Side-chain replacements in a nanobody designed against a DUF1801 protein

The starting design is a 113-residue nanobody (VHH), modelled against a DUF1801 domain-containing protein from Opitutae. All structures and binding outcomes described here are computational estimates, and none has been measured. Residues are numbered sequentially along each chain, without an antibody numbering scheme.

Target sequence: MPKSATPPTVAEFLASLPADRRATITAVHQAIKKTVPKQKPFVAAGMGLGLIGYGKYRYKSASGREGEWFLIGLAAGKAYYSLHICSGGSEGYSVEKNAKKLGKVKCGRSCINFKKLEDLNLDVAMSLVKQAEKDGGINAVT

Starting design: DVQLVESGGGLVQPGGSLRLSCAASESYLSGYEMAWYRQGPGEQRELVAVILYPGFALYADSVKGRFTISRDNAKNMVYLLMSNLRPEDTAVYYCNRFQEGPWGQGTQVTVSS

Folding the sequences together gives this model.
């Protein structure tokens, strides 16, 4: 059985979400679109509901790892939402550096996990989204 | 001193399954995107799957639908469940942080009848 599937459009992805999760994801999605309008959104398939990506770049890290990745990722999980912001350089990751300014969230090095929209400091998060576009991604190559 | 250990590789027939494991300290794993890479004979090392912190997964097209990456943060483990294995999946598989970390020894997966 071939299992070939065209990814949904972002509109189809949003429409597929439960109403409460849809409202939060839509609000963050719209903020990202306004902040980085040149980065066309796409849906990346994964476990669960999927992820909205914004922008693609190539990377080559000091460890020799290379490939393609997204600048910004937005996901809805069962317990929380995740906003991934690929911004930083040799001095560290922008999300990690700014974790205390991001609200009532849990951060990894480049991800922000929040349970409710009001828990996220959206203005600070969007400043980091803009910085990711300016940086072109973590370990980016042209 | 970081101890990241891949295990679970072996010889398996086409169509078979294996579960690879990756163990490291909590401090090495917590907050980091983790990934499985592989390097087949005569090939460049390639990204197979990424699991974003705390649990969303992304896959290379070549393994999508057949492989599942997961993490158990309570046990400090990352897994790669491989099903419907093919000869072209033969490789040394490496686990590490996404984009960083020194390569370990990896675990060999050989798919052959």
């Amino acid at each position: 059985m071939p299992k070939s599937a065209t990814p949904p459009t972002v509109a189809e992805f949003l429409a597929s979400l439960p109403a409460d999760r849809r409202a939060t994801i839509t609000a963050v999605h719209q903020a990202i679109k306004k902040t980085v309008p040149k980065q066309k959104p796409f849906v990346a398939a994964g476990m669960g509901l999927g992820l909205i990506g914004y922008g693609k770049y190539r990377y080559k890290s000091a460890s020799g790892r290379e490939g393609e990745w997204f600048l910004i990722g937005l996901a809805a999980g069962k317990a929380y939402y995740s906003l991934h912001i690929c911004s930083g350089g040799s001095e560290g990751y922008s999300v990690e550096k700014n974790a205390k300014k991001l609200g009532k969230v849990k951060c990894g090095r480049s991800c922000i996990n929040f349970k409710k929209l009001e828990d996220l400091n959206l203005d600070v998060a969007m400043s980091l989204v803009k910085q990711a576009e300016k940086d072109g991604g973590i370990n980016a190559v042209t | 001193d970081v101890q990241l250990v891949e295990s679970g590789g072996g010889l398996v027939q086409p169509g078979g399954s294996l579960r690879l494991s990756c163990a490291a300290s909590e401090s090495y794993l917590s907050g980091y995107e983790m990934a499985w890479y592989r390097q087949g004979p005569g090939e460049q090392r390639e990204l197979v799957a990424v699991i974003l912190y705390p649990g969303f997964a992304l896959y290379a097209d070549s393994v999508k639908g057949r492989f599942t990456i997961s993490r158990d943060n309570a046990k400090n483990m990352v897994y790669l469940l491989m099903s419907n294995l093919r000869p072209e999946d033969t490789a040394v598989y490496y686990c590490n942080r996404f984009q960083e970390g020194p390569w370990g020894q990896g675990t060999q997966v050989t798919v052959s009848s």

All three binder loops meet the target. In CDR1, Gly31 and Tyr32 hydrogen-bond to target Arg109, and Glu33 to target His84 and Ser110. CDR2 presents a largely nonpolar surface, with Val50, Leu52 and Leu58 against target Trp69 and Tyr53, Pro54 and Phe56 on nearby sites. In CDR3, Phe98 and Gln99 rest on target Tyr59, while framework residues Tyr37 and Trp103 flank target Arg65. Each variant is compared with the parent sequence, meaning the best design up to that point, and every replacement is in the binder.

1. L52D with A57D comes out far behind in the prediction, and the model cannot place the variant reliably. In the parent sequence, Leu52 lies against target Trp69, and Ala57 grazes target Gly46 and Met47. Carboxylates are costly to bury against such nonpolar surfaces, which may explain the result, although the two replacements cannot be judged separately.

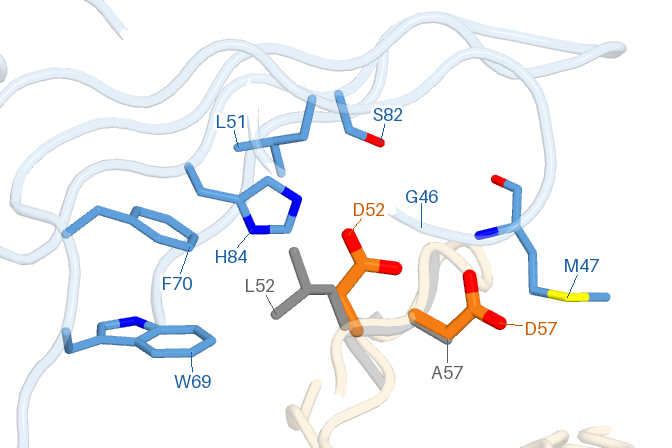
L52D and A57D laid onto the parent pose near target Met47 and Trp69, with old side chains gray, new ones orange and target residues blue. The close-ups each come from a single predicted structure, whose polar contacts are dashed; a bond that most other predictions lack is treated as absent in the text.

2. A57I is strongly disfavored by the calculation. The slight contact of Ala57 with target Gly46 and Met47 gives way to an uncertain binding geometry. Isoleucine adds no charge, so the likelier difficulty is bulk, particularly a branch so close to the CDR2 backbone.

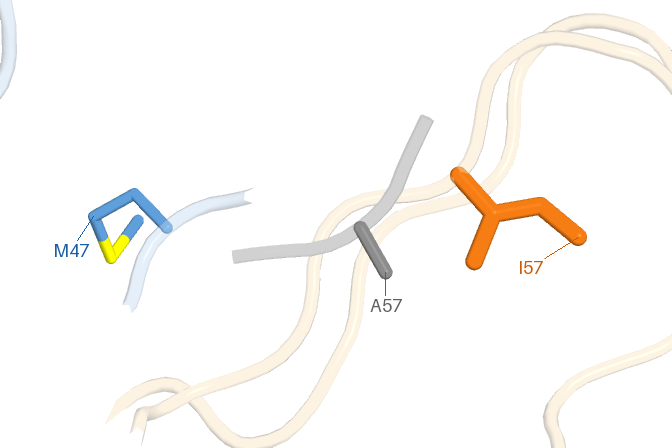
A57I beside target Met47.

3. With L58I and Q99V, predicted binding is greatly reduced, and no dependable complex emerges. Leu58 in the parent sequence sits on target Trp69 and Phe70, while Gln99 lies along target Tyr59 and hydrogen-bonds to Asn139 and, through backbone bonds, to Ser61 and Ser63. Both new side chains branch at the β carbon and may fit poorly, but either could be responsible.

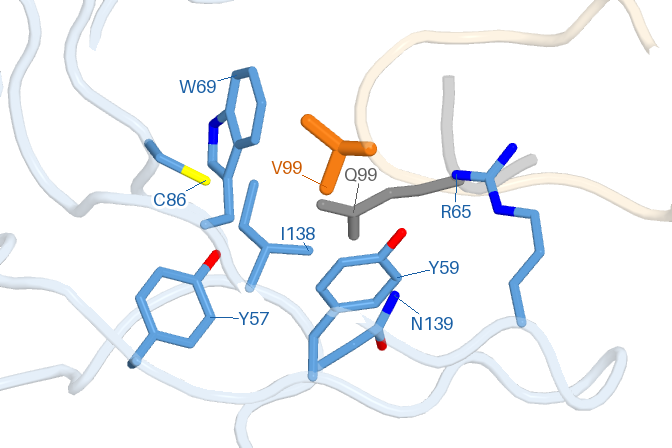
Q99V among target Tyr59, Trp69 and Asn139.

4. E33D with Q99M comes out ahead in the prediction. Met99 keeps the contact with target Tyr59 and the backbone bond to Ser61, and also reaches Trp69, though the bonds to Ser63 and Asn139 are absent. The shorter Asp33 only brushes target His84 and Ser110, to which Glu33 was hydrogen-bonded, and binder Tyr37 gains a bond to target Arg65. A flexible, nonpolar methionine plausibly suits the two aromatic rings, but neither replacement is tested alone. Both are carried forward.

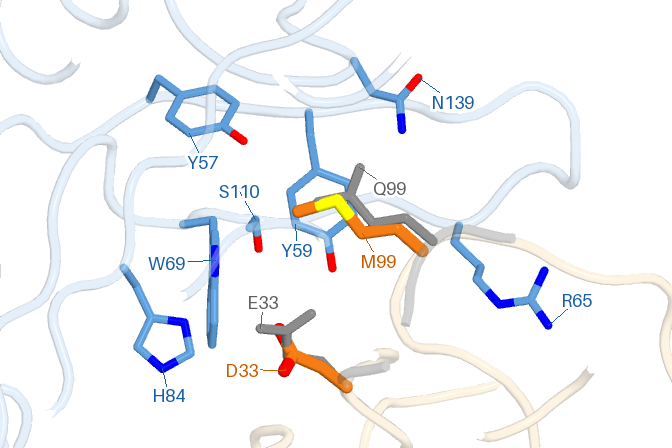
Q99M and E33D with target Tyr59, Trp69, His84 and Ser110.

5. Y59I improves predicted binding. Binder Ile59 rests on target Met47, as the tyrosine did, and the gains appear elsewhere: binder Leu47 meets target Met1 and Pro2, and binder Val50 meets Pro2. The bond from binder Tyr37 to target Arg65 is lost. The smaller side chain may let the target's N-terminus settle against the nanobody. The parent sequence now carries E33D, Y59I and Q99M.

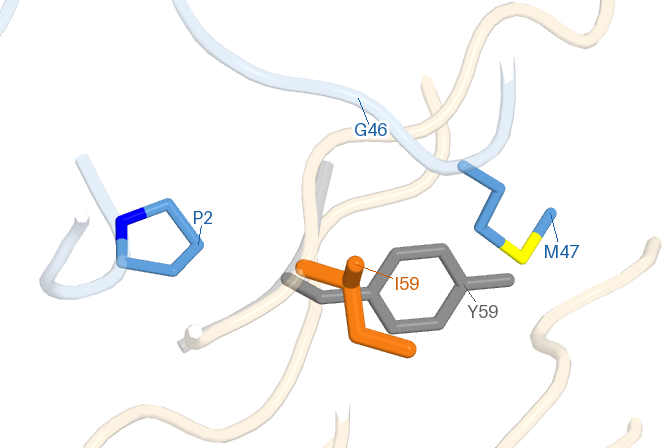
Y59I near target Pro2, Gly46 and Met47.

6. The variant with L52M and A57M is less likely to bind, by the model. Met52 retains the leucine's contacts with target Trp69 and His84 and adds Leu51 and Phe70. Met57 still touches target Met47 but lacks the backbone-to-backbone hydrogen bond that Ala57 makes with it in the parent sequence. Binder Thr68 also loses target Met47, binder Pro54 loses Cys111, and binder Asp61 loses its bond to the Ala5 backbone. Together, the longer side chains appear to unsettle the surrounding fit.

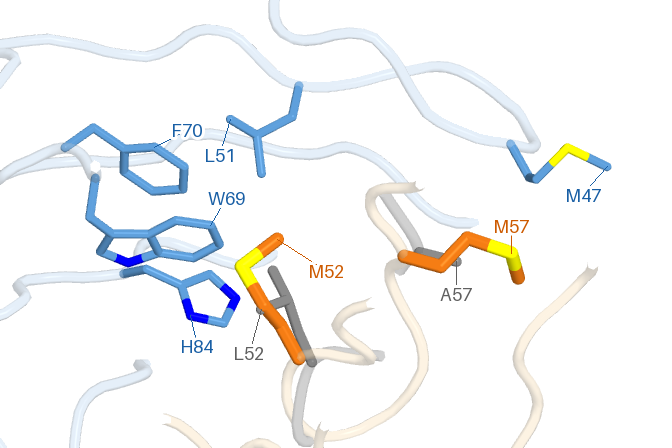
L52M and A57M with target Met47, Trp69 and His84.

7. E100D leaves predicted binding essentially unchanged. The hydrogen bond from Glu100 to target Tyr93 is exchanged for a backbone bond between Asp100 and target Arg65, and binder Met99 loses a backbone bond to target Ser63 that it makes in the current parent. The charge is conserved, and the Tyr93 bond seems dispensable. Glu100 is retained.

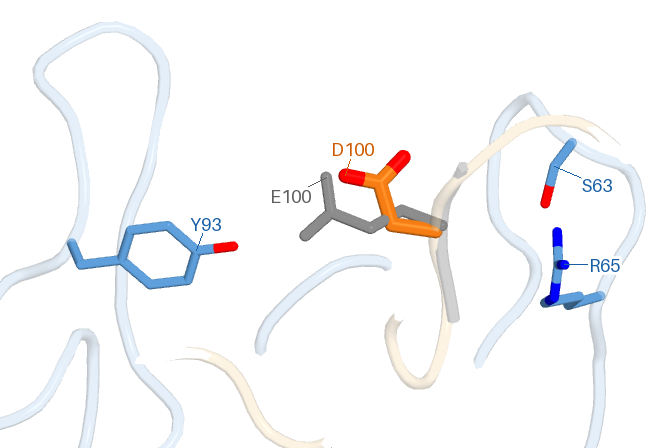
E100D near target Ser63, Arg65 and Tyr93.

8. G31I comes out behind in the prediction. Gly31 pairs its backbone with that of target Arg109, whereas Ile31 only leans against that residue. Contacts of binder Tyr37 with target Arg65 and binder Pro54 with target Cys111 also disappear. Having no side chain, glycine probably permits a close approach that isoleucine obstructs.

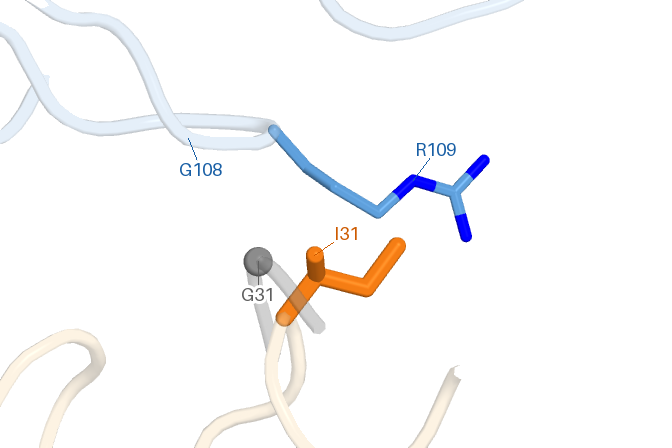
G31I beside target Gly108 and Arg109.

9. For L58Y, predicted binding falls sharply. Leu58 nestles among target Pro2, Ala44, Leu51 and Trp69, of which Tyr58 keeps only Trp69. Binder Leu47 and Val50 lose the target's N-terminus as well, and a new bond from binder Trp103 to the target Ser63 backbone does not compensate. The long, rigid ring seems a poor match for this nonpolar hollow.

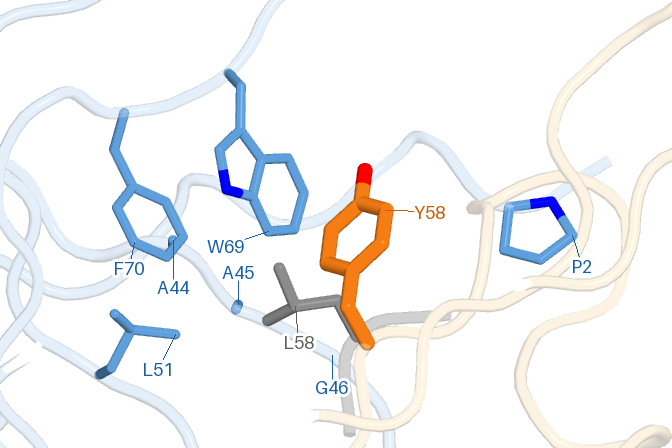
L58Y among target Pro2, Ala44, Leu51 and Trp69.

10. L58Y combined with G101E is heavily disfavored by the calculation, which finds no convincing arrangement of the two chains. The parent sequence has both the Leu58 cluster and a backbone bond from Gly101 to target Arg65. Since L58Y is damaging alone, the result shows only that a glutamate near this arginine does not rescue it.

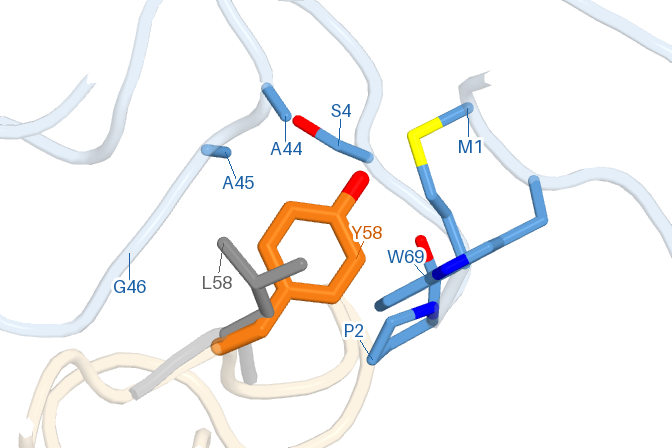
L58Y laid onto the parent pose near target Pro2, Ala44 and Trp69.

11. G31W with P54S is much less likely to bind, by the model, and its placement is unresolved. Tryptophan adds great bulk where Gly31 bonds to the target Arg109 backbone, echoing variant 8. Serine removes the rigid proline ring that sits on target His84, Cys111 and Asn113. Either change could account for the loss.

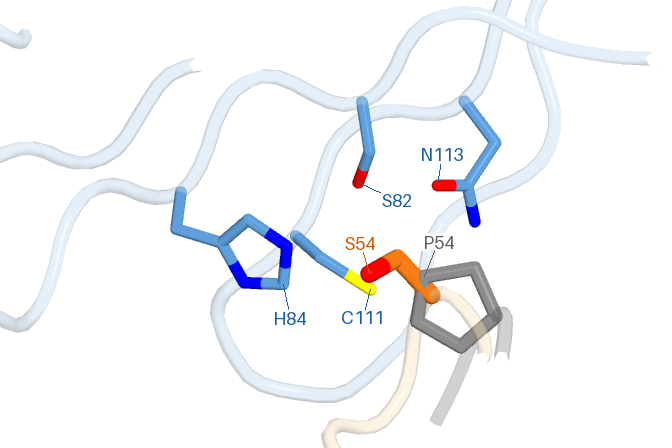
P54S laid onto the parent pose beside target His84, Cys111 and Asn113.

12. M99G greatly reduces predicted binding, leaving no trustworthy model of the complex. Met99 lies against target Tyr59 and Trp69 and makes backbone bonds to Ser61 and Ser63. Glycine could in principle keep such bonds, so the result suggests that a side chain is needed to cover the rings or to steady CDR3.

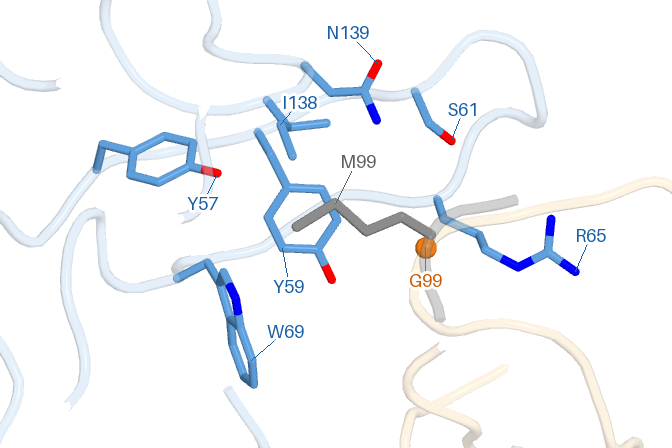
M99G laid onto the parent pose near target Tyr59, Ser61 and Trp69.

13. The pair Y53R and P54S falls far behind in the prediction, without a well-defined binding mode. Tyr53 normally covers target Gly108 and Cys111, next to the Pro54 site. Arginine would bring a positive charge near target Arg109, while serine would loosen the loop. P54S is shared with variant 11 but is never isolated, so its part remains uncertain.

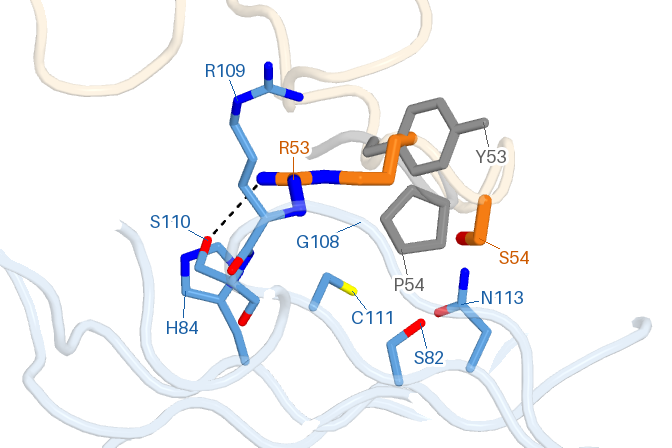
Y53R and P54S near target Gly108, Arg109, Cys111 and Asn113.

14. Y32W with I59L is disfavored by the calculation. Trp32 touches target Tyr93 and Arg109 but lacks the tyrosine's hydrogen bond to Arg109. Leu59 makes only glancing contact with target Met47, where Ile59 sat firmly. Binder Leu47 and Val50 release the target's N-terminus and binder Tyr37 regains its bond to target Arg65, reversing the changes of variant 5. This hints that the shape of isoleucine matters beyond its size, although Trp32 may contribute.

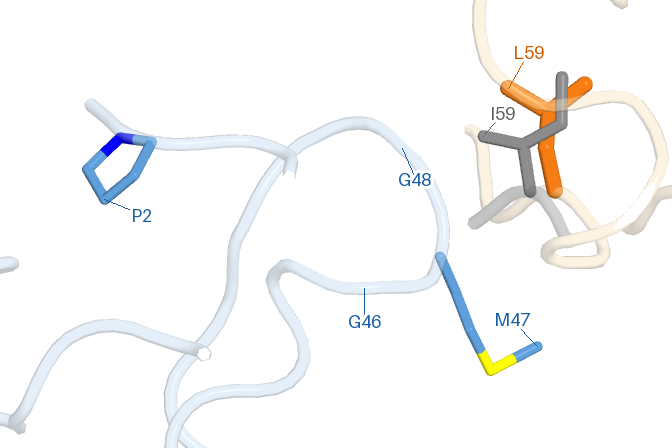
I59L near target Pro2 and Met47.

15. With V50F, the nanobody is far less likely to bind, by the model. Val50 touches both target Pro2 and Trp69, but Phe50 touches only Trp69. Binder Pro54, Leu58 and Ile69 also lose target Cys111, Ala44 and Met47, respectively. Such scattered losses suggest that the ring wedges the surfaces apart.

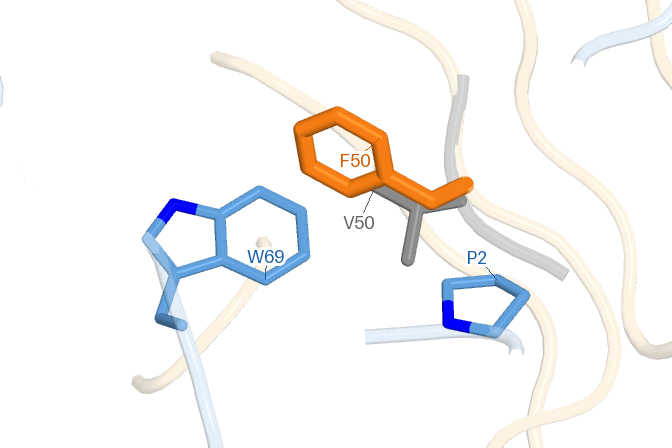
V50F with target Pro2 and Trp69.

16. Predicted binding is severely reduced by F56R, and the model settles on no credible orientation. Phe56 lies over target Ala75, Ala76, Gly77 and Ser82. These small, uncharged residues offer a platform for a flat ring and probably little to offset the burial of an arginine.

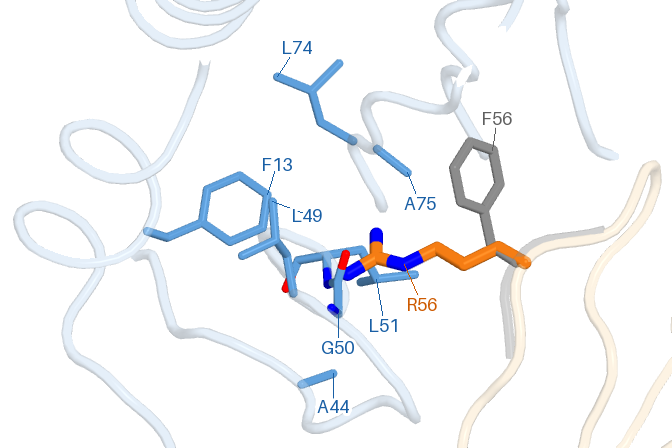
F56R laid onto the parent pose near target Leu49, Leu51, Leu74 and Ala75.

17. L52K comes out far behind in the prediction, with no reliable docking. Leu52 fits against target Trp69 and His84, where a lysine would probably be shielded from water without an acidic partner. Together with variant 1, this suggests that the position tolerates charge of neither sign.

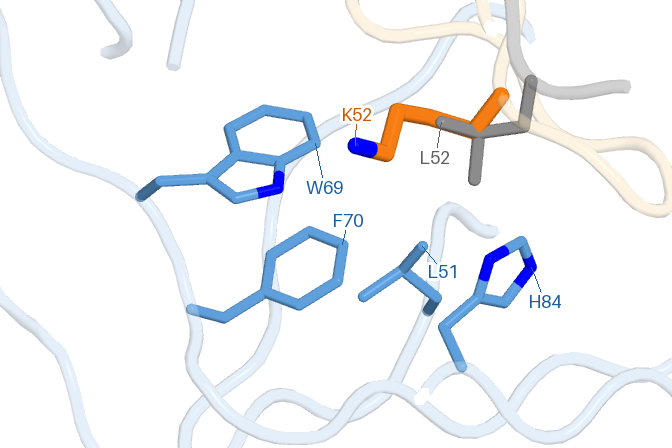
L52K laid onto the parent pose among target Leu51, Trp69, Phe70 and His84.

18. F56Y with L58V is strongly disfavored by the calculation. Tyr56 keeps the phenylalanine's contacts and adds hydrogen bonds to the backbones of target Gly77 and Tyr80. Binder Met99 gains target Ile138 and Asn139, and binder Trp103 bonds to the target Ser63 backbone. However, Val58 retains only target Trp69, and binder Leu47 and Val50 lose the target's N-terminus. The resemblance to variant 9 points to position 58, though a cost from Tyr56 cannot be excluded.

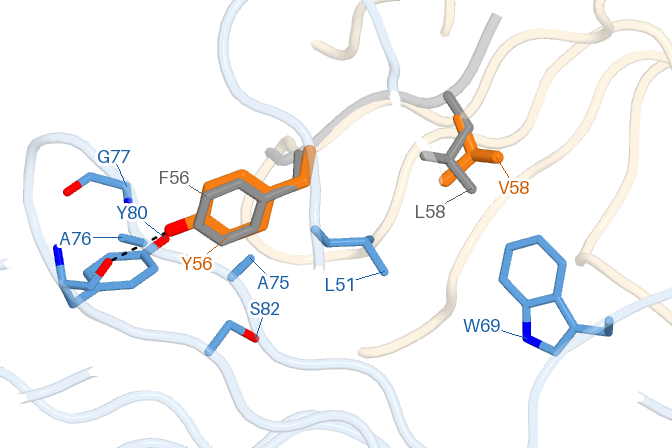
F56Y and L58V with target Leu51, Trp69, Gly77 and Tyr80.

The best design overall is variant 5, which carries E33D, Y59I and Q99M. It comes out far ahead of the starting design in the prediction, and its modelled interface is of moderate confidence.

Final design: DVQLVESGGGLVQPGGSLRLSCAASESYLSGYDMAWYRQGPGEQRELVAVILYPGFALIADSVKGRFTISRDNAKNMVYLLMSNLRPEDTAVYYCNRFMEGPWGQGTQVTVSS

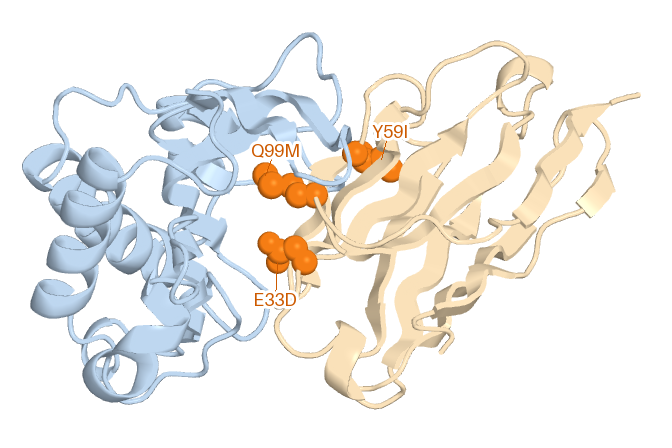
The whole final complex, with the target pale blue, the binder pale orange and side chains that differ from the start as orange spheres.

For this target, the predictions favor a closely fitted nonpolar surface around target Trp69, formed by binder Val50, Leu52, Leu58, Phe98 and Met99. Positions 50, 52 and 58 do best with their original aliphatic side chains, and position 99 with a long, flexible one that spans target Tyr59 and Trp69. Binder Ala57 and Ile59 suit target Met47, and Ile59 accompanies the seating of the target's N-terminus against binder Leu47 and Val50. At the target Arg109 loop, the model favors binder Gly31 for backbone pairing. Binder Phe56 supplies an uncharged ring, while Tyr32, Tyr53 and Pro54 are reasonable to keep, although they are only replaced in pairs. Position 100 accepts either acidic residue.

The calculations argue against charge at binder positions 52 and 56, added bulk at 31, 50 and 57, reshaping Leu58, and removing the side chain at 99. Extra local contacts or hydrogen bonds bring no predicted benefit in variants that also disturb the backbone pairing with target Met47 or Arg109, or the packing against the target's N-terminus.